Minibinder variants against a Bacillales Bypass of forespore C C-terminal domain-containing protein

The binder covers a face of beta sheet on its target, a Bypass of forespore C C-terminal domain-containing protein from Bacillales. This surface mixes exposed hydrophobic side chains with polar and charged ones, and is bordered by helices and loops. Every structure and outcome here comes from a computer prediction, not a measurement, so real binding may differ.

Target sequence: MIRLSIWRQLKRRLRRSKRGQLALGCAAAVFCAGALAPLHAGTAAAASSPSVVQMLQEMDEPVTVIVNRIYICGEETKPIGQMKGAQAAALLKQHPDWTAFLDRERHKVIFAQHIEELSQLCTNELYMGIDRRGNLSLFDGLPREEKVMRTFFQLDVNFMESSLPEKQLEQLIGGIKISDMDEYNSVLSTFSDYAVNPKRKNVY

Starting binder, a helical protein of 80 residues: SDEEAERLAERGVEIAIKYPGDLRRAAEEMARELERINFDPENSLGFARIHKKAVAEGLDEEYAQRFFGEVQRLLRRAQQ

Computed backbone of the complex, before any changes:
């Protein structure tokens, strides 16, 4: 009884939200359209585009280096200081998991370091649940408040209906409180079995 | 905010796709959008967040650097 009402409410909610952004998020479809364009055939444009490493190596002036440390919840900015472009490039090369944005006019580079931990700076009450687009997401507060912090993967709601215990679905819809990394990883592991992938896009 | 960065990243990807192979025209349109909301061109951390989220949505990282770098440069010029 209650089980049917919860599933109908979830499916109704997802129907309202599933439009346009899924089409943009279909990377394969976008790449196919791009493949028809000369850009794909000549992919030399991507090969000819300089990396931030290369841009830094070519800079004559000192560059200001800033590292933005991005935690699962919380972030901090750490100014490193000025150094030669070659030194900044070497630093970036030592961290292949970092990304970079170069402000060339101000001779400033922002490195982003992702740290898969909850920061001590995090004061938020964290919950995992289903967002409007049907993704498993981390929320700042309850999922009904819709303050998405991180999106993990799209959930196969039809497969979940047939396979997921009702208690776990109720917890997911209401929001599963996350207090530490063990709980964070446990929820991800539990629901990763229900993730949508290209092989499972068929309708049940 | 993170929500704003995500929205701007989605918009930037949309614009970049609209003008394939014409980075200057794409960057001009994105710069006008940022000017309309009074986005601070000196907010390089904000641009780094937008860049990161656009790459996560599938934009090529090196192309995204050129695109958002040009957007930042154009936005500075527009506010002089």
């Amino acid at each position: 009884m209650i089980r049917l009402s919860i599933w109908r409410q979830l499916k109704r909610r997802l129907r309202r939200s599933k439009r346009g952004q899924l089409a943009l998020g279909c990377a394969a479809a976008v790449f196919c359209a791009g493949a028809l364009a000369p850009l794909h055939a000549g992919t030399a444009a991507a090969a000819s585009s300089p990396s931030v490493v290369q841009m830094l190596q070519e800079m004559d002036e000192p560059v200001t280096v800033i590292v933005n440390r991005i935690y699962i919840c919380g972030e901090e900015t750490k100014p490193i200081g000025q150094m030669k472009g070659a030194q900044a490039a070497a630093l970036l090369k030592q961290h292949p998991d970092w990304t970079a944005f170069l402000d060339r006019e101000r001779h400033k580079v922002i490195f982003a370091q992702h740290i898969e931990e909850l920061s001590q700076l995090c004061t938020n009450e964290l919950y995992m649940g289903i967002d409007r687009r049907g993704n498993l997401s981390l929320f700042d507060g309850l999922p009904r408040e819709e303050k998405v912090m991180r999106t993990f993967f799209q959930l196969d709601v039809n497969f979940m209906e047939s396979s997921l215990p009702e208690k776990q679905l109720e917890q997911l819809i209401g929001g599963i409180k996350i207090s530490d990394m063990d709980e964070y990883n446990s929820v991800l592991s539990t629901f990763s079995d229900y993730a949508v992938n290209p092989k499972r896009k068929n309708v049940y | 905010s993170d929500e704003e960065a995500e929205r701007l990243a989605e918009r930037g990807v949309e614009i970049a796709i609209k003008y394939p192979g014409d980075l200057r025209r794409a960057a001009e349109e994105m710069a006008r959008e940022l000017e309309r909301i009074n986005f601070d061109p000196e907010n390089s951390l904000g641009f780094a967040r937008i860049h990161k989220k656009a790459v996560a949505e599938g934009l090529d990282e090196e192309y995204a650097q050129r695109f958002f770098g040009e957007v930042q440069r154009l936005l500075r010029r527009a506010q002089q």

The starting binder meets the target mainly through its third and fourth helices. Each trial edits the parent sequence, meaning the best binder so far, and is compared with it. Edited positions always belong to the binder.

The first trial is Q65E, in helix 4, where the glutamine rests against target V52, M55, F101 and L102 and hydrogen bonds to the L102 backbone. The edit is expected to hurt badly. The binder no longer has a reliable placement, so there are no new contacts to read. Glutamate has nearly the same shape as glutamine but cannot donate a hydrogen bond, and its charge is probably costly among these hydrophobic neighbours.

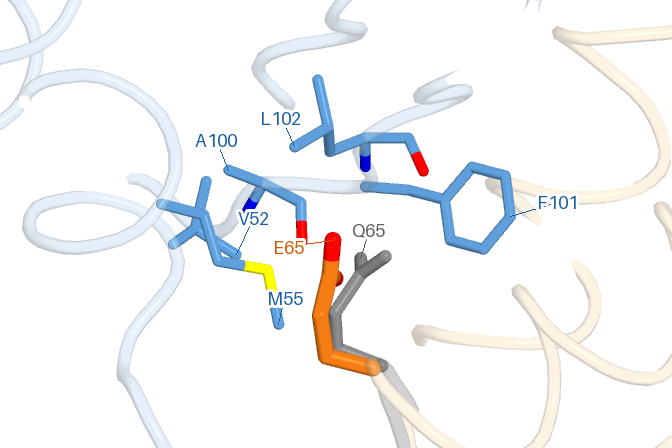
Q65E laid onto the parent's pose, with the old side chain gray, the new one orange, and target V52, M55, F101 and L102 blue. Throughout, dashed lines are the polar contacts of just the one model drawn; some don't hold up in repeat predictions, and the text doesn't count them.

The next trial pairs E42R with E61R. Binder E42, in a loop, forms a salt bridge with target R106 while lying near the like-charged D103, and binder E61, in helix 4, only grazes target T99 and A100. Together the edits are expected to hurt severely, and no dependable complex emerges. Turning the attraction to target R106 into repulsion is a plausible cause, but the two edits cannot be separated here.

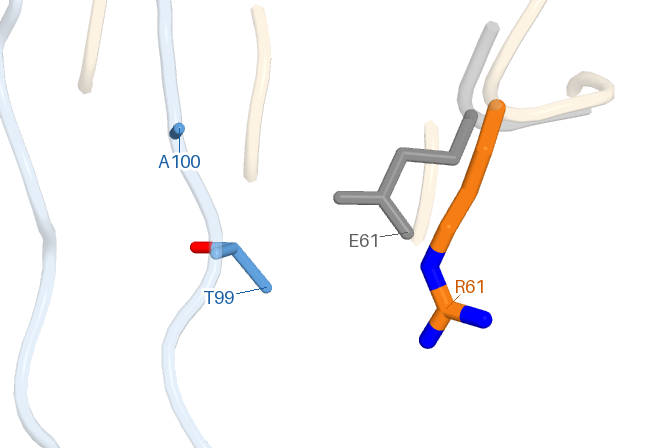
E61R laid onto the parent's pose, beside target T99 and A100.

A48V changes a helix 3 alanine that sits against target F101 and I110. This is expected to hurt a great deal, leaving the binder's position uncertain. The helix probably lies so close to the sheet here that a methyl group fits and a branched side chain does not.

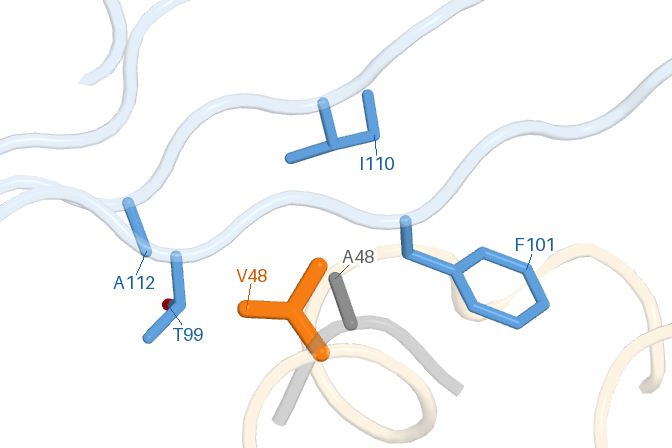
A48V with target T99, F101, I110 and A112.

Q65L returns to the glutamine that lies among target V52, M55 and F101 and bonds to the backbone of target L102. Leucine is expected to hurt greatly, and the prediction does not settle on a binding arrangement. A hydrophobic side chain alone seems insufficient. Both leucine and glutamate lack the amide, which suggests that its backbone hydrogen bond is what this site needs.

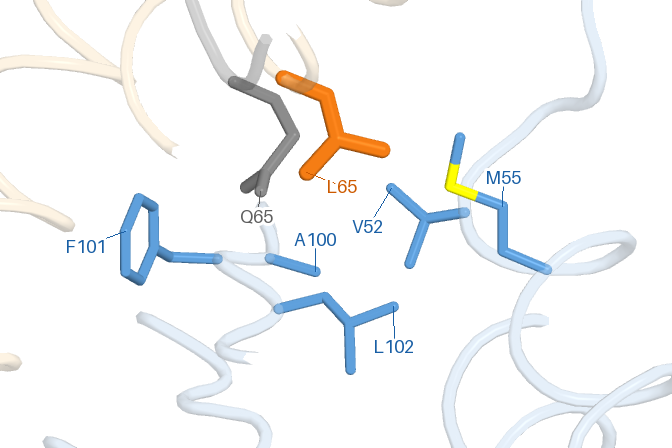
Q65L among target V52, M55, F101 and L102.

I17R replaces a helix 1 isoleucine that has no consistent contact with the target. The edit is expected to help substantially, and it enters the parent sequence. The arginine finds no lasting partner either, although binder E62 gains packing against target S49 and P50. The effect may be indirect, and the contacts at position 17 do not explain it.

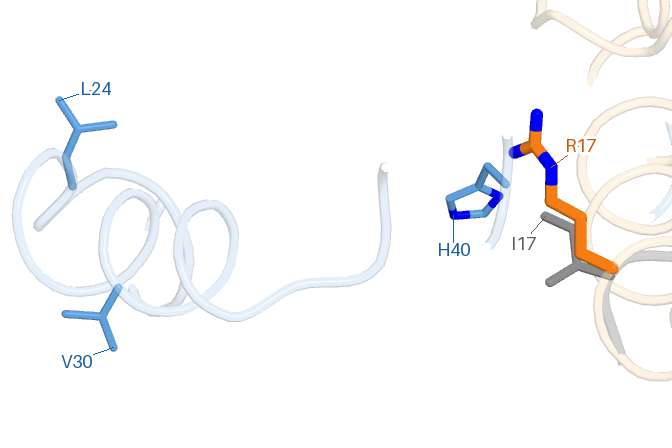
I17R with target L24, V30 and H40.

E10R reverses the charge of another helix 1 residue without a regular target partner. It is expected to make little difference and is not kept. The arginine also stays clear of the target, which probably explains why either charge is tolerated.

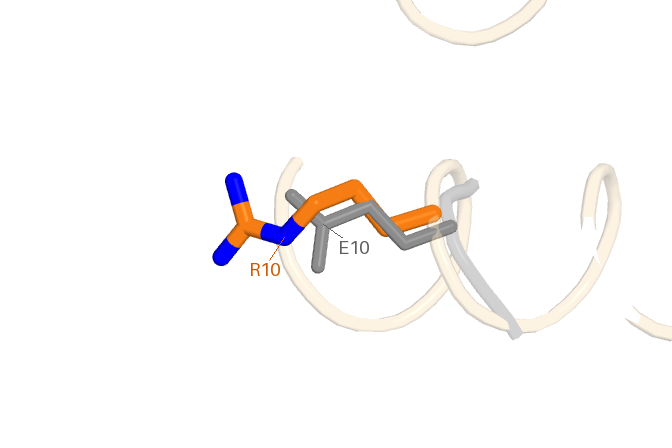
E10R, with no target residue near enough to draw.

Y63W and Q72N come together in helix 4. Binder Y63 brushes target S49, while binder Q72 leans on target F101 and hydrogen bonds to D103. The pair is expected to hurt sharply, with no trustworthy placement of the binder. Asparagine may be too short to reach target D103, or tryptophan may be too bulky for its site, and this trial cannot tell which.

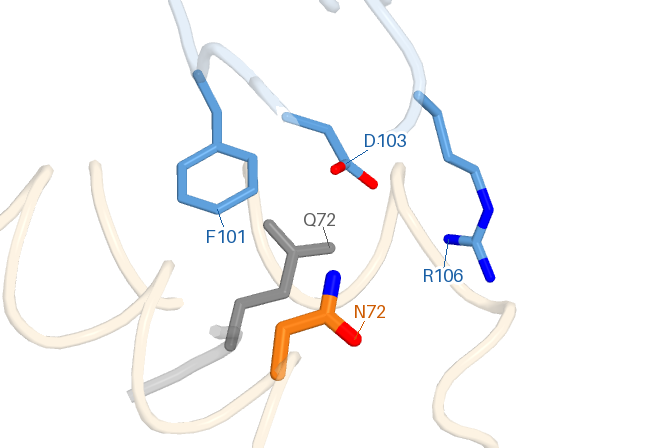
Q72N beside target F101, D103 and R106.

F47D edits the helix 3 phenylalanine that lies against target F101. Aspartate here is expected to hurt heavily, and the complex becomes too uncertain to describe. The likely reason is that a contact between aromatic side chains gives way to a small charged group facing a hydrophobic ring.

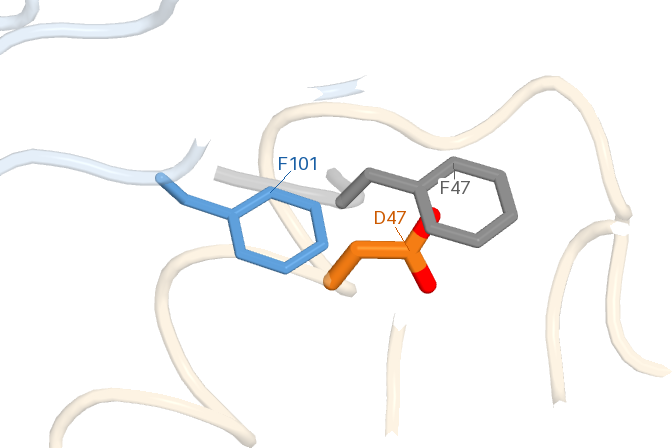
F47D next to target F101.

E57L swaps a helix 3 glutamate that makes no sustained contact with the target. It is expected neither to help nor to hurt, so the parent sequence stands. Leucine makes no sustained contact either, and in this arrangement it appears to have no target surface to bury itself against.

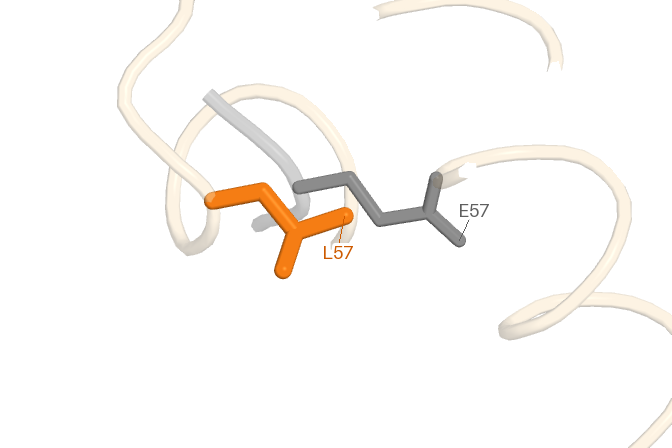
E57L, with no target residue within drawing distance.

The following trial combines E10R and E57L, at two positions that do not engage the target in the parent sequence. The expected effect is negligible, and the pair is not carried forward. Both new side chains remain without steady partners, in keeping with their behaviour as single edits.

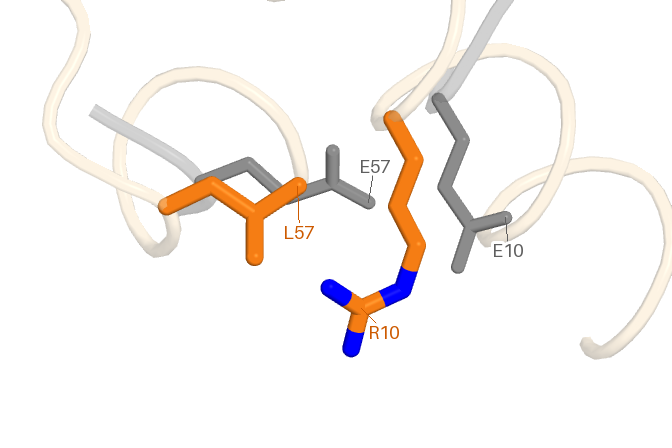
E57L and E10R, with no target residue close enough to show.

L45F is tried with R66S. In helix 3, binder L45 contacts target N68 and I110, and in helix 4, binder R66 skims target S48 and S49. The edits are expected to leave the design about where it is, and neither is kept. The phenylalanine retains leucine's partners and adds target I66 and T77, while the serine lightly meets target S49, P50 and M55. Position 45 seems to have room for a ring, but the wider contact either adds little or is offset by the loss of the arginine.

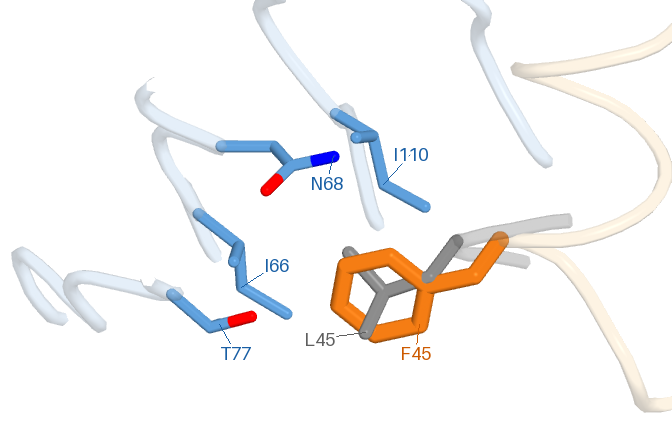
L45F with target I66, N68, T77 and I110.

Next, E10R is paired with K52A. Binder E10 has no stable target contact, whereas binder K52, in helix 3, presses against target H114 and hydrogen bonds to it. This combination is expected to help, and both edits join the parent sequence. The binder shifts on the target, and its A52 makes only glancing contact with target I70, T99, A112 and H114. Binder R10 now forms a salt bridge with target D131, hydrogen bonds to S137 and T151, and lies against V148 and the like-charged R133. Further along helix 1, binder D2, E3 and E6 meet target M149, K147 and V148 respectively, while in helix 4 binder R73 leaves target E105. Since E10R alone changes little, shortening the lysine may be what lets the binder settle with helix 1 against the target, although K52A is not tested alone.

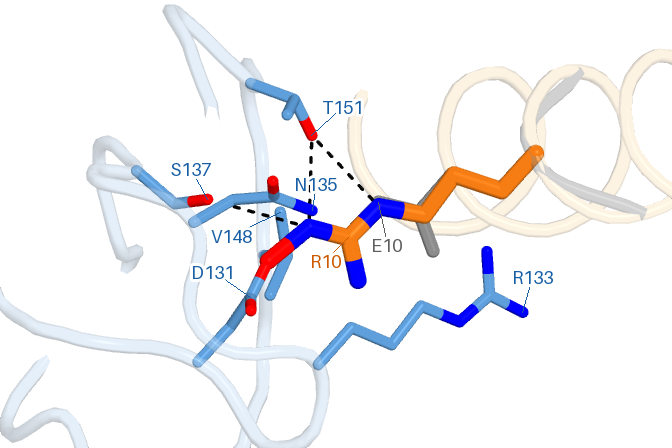
E10R with the old binder laid onto the new pose, near target D131, R133, S137, V148 and T151.

E57Y revisits the helix 3 glutamate, which since the shift touches target T151 and hydrogen bonds to it. Tyrosine is expected to help, and the parent sequence takes it up. It lies against target V30 and T151 and hydrogen bonds to the T151 backbone, while binder R10 gives up its packing with target R133 and V148 and its bond to S137. The ring probably supplies hydrophobic contact while the hydroxyl preserves a polar link. Leucine was tried before this position reached the target, so its result is not a direct comparison.

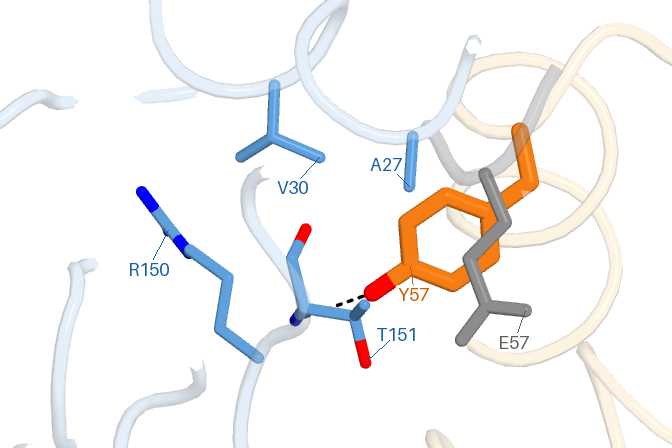
E57Y with target A27, V30, R150 and T151.

R10E restores the original glutamate in place of an arginine that pairs with target D131, hydrogen bonds to T151 and sits near the positive R133. No appreciable change is expected, and the parent sequence keeps R10. The binder shifts again, and the glutamate also hydrogen bonds to target T151. With both an acidic and a basic target residue nearby, either charge may be a compromise. The arginine thus looks dispensable, at least with binder Y57 present, which points toward K52A as the more important edit in their earlier pairing.

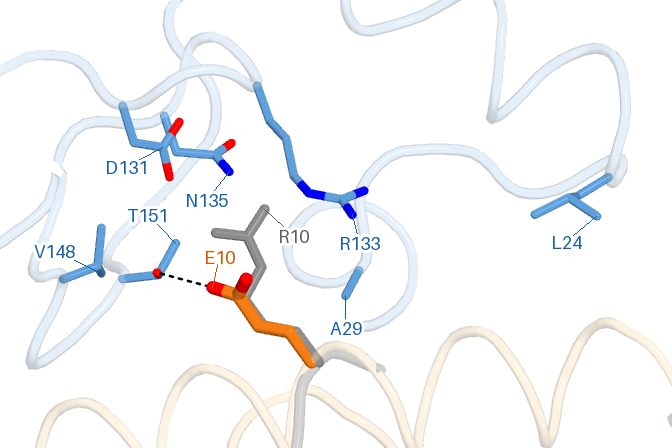
R10E near target D131, R133, N135, V148 and T151.

A56G removes a helix 3 methyl group that only just reaches target A29 and V30. The edit is expected to be roughly neutral and is not adopted. Glycine has no persistent target contact, and binder R10 loses its salt bridge with target D131. Neither that bridge nor the alanine's light touch appears to contribute much.

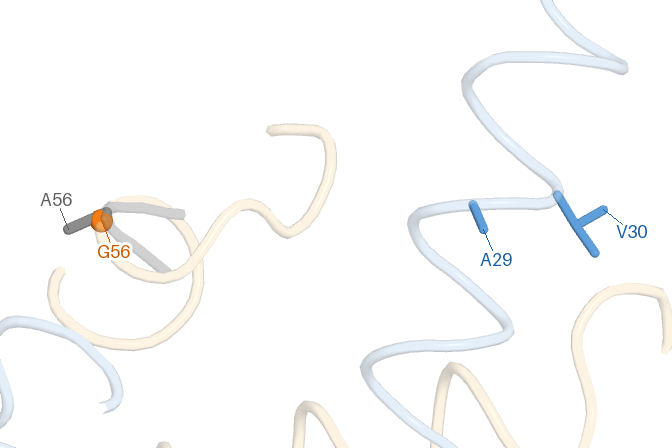
A56G beside target A29 and V30.

F68M replaces a helix 4 phenylalanine that now makes only marginal contact with target F101. Methionine is expected to do about as well, so the parent sequence is unchanged. The new side chain fits against target F101, and binder Q65 regains contact with the same ring. A flexible hydrophobic residue seems an adequate substitute, though the added contacts bring no clear predicted gain.

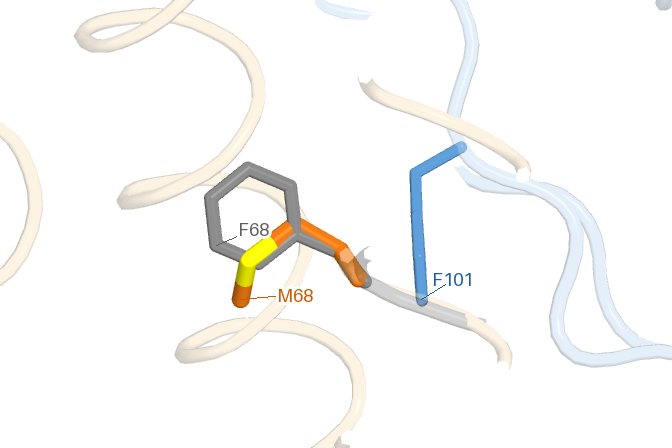
F68M next to target F101.

The best design overall carries E10R, I17R, K52A and E57Y. Together these edits are expected to help greatly relative to the start, and the interface is predicted with confidence.

Final sequence: SDEEAERLARRGVEIARKYPGDLRRAAEEMARELERINFDPENSLGFARIHAKAVAYGLDEEYAQRFFGEVQRLLRRAQQ

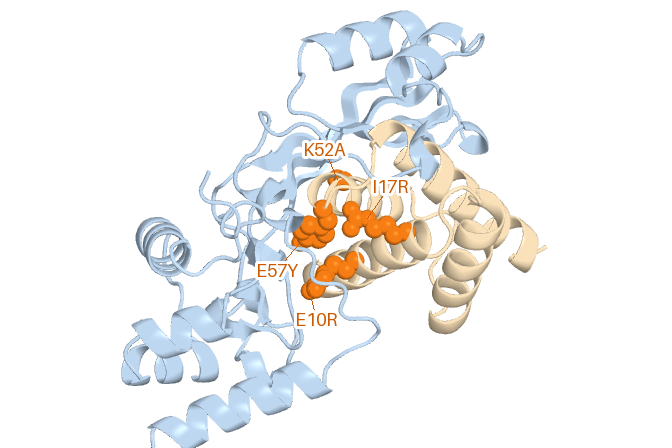
The whole final complex, with the target pale blue, the binder pale orange and the side chains that differ from the start as orange spheres.

Against this target, the predictions favor a binder that surrounds target F101 closely, with an aromatic residue at binder position 47, a small alanine at 48, and a glutamine at 65 that bonds to the backbone of target L102. Around this centre, the favored design keeps polar links from binder Q72 to target D103, binder E42 to target R106, binder R49 to target E75, and binder R76 to target D103 and E105, though none is tested alone. The predictions also favor arginine at 17, for unclear reasons, and probably a small residue at 52, which accompanies helix 1 reaching target K147 to T151. In that arrangement they prefer tyrosine to glutamate at 57, against target V30 and T151.

Binder position 10 accepts either charge, 56 accepts glycine, and 45 and 68 appear to tolerate another hydrophobic side chain. The predictions argue against a negative charge at 47, branching at 48 and loss of the amide at 65, and against the paired edits E42R with E61R and Y63W with Q72N.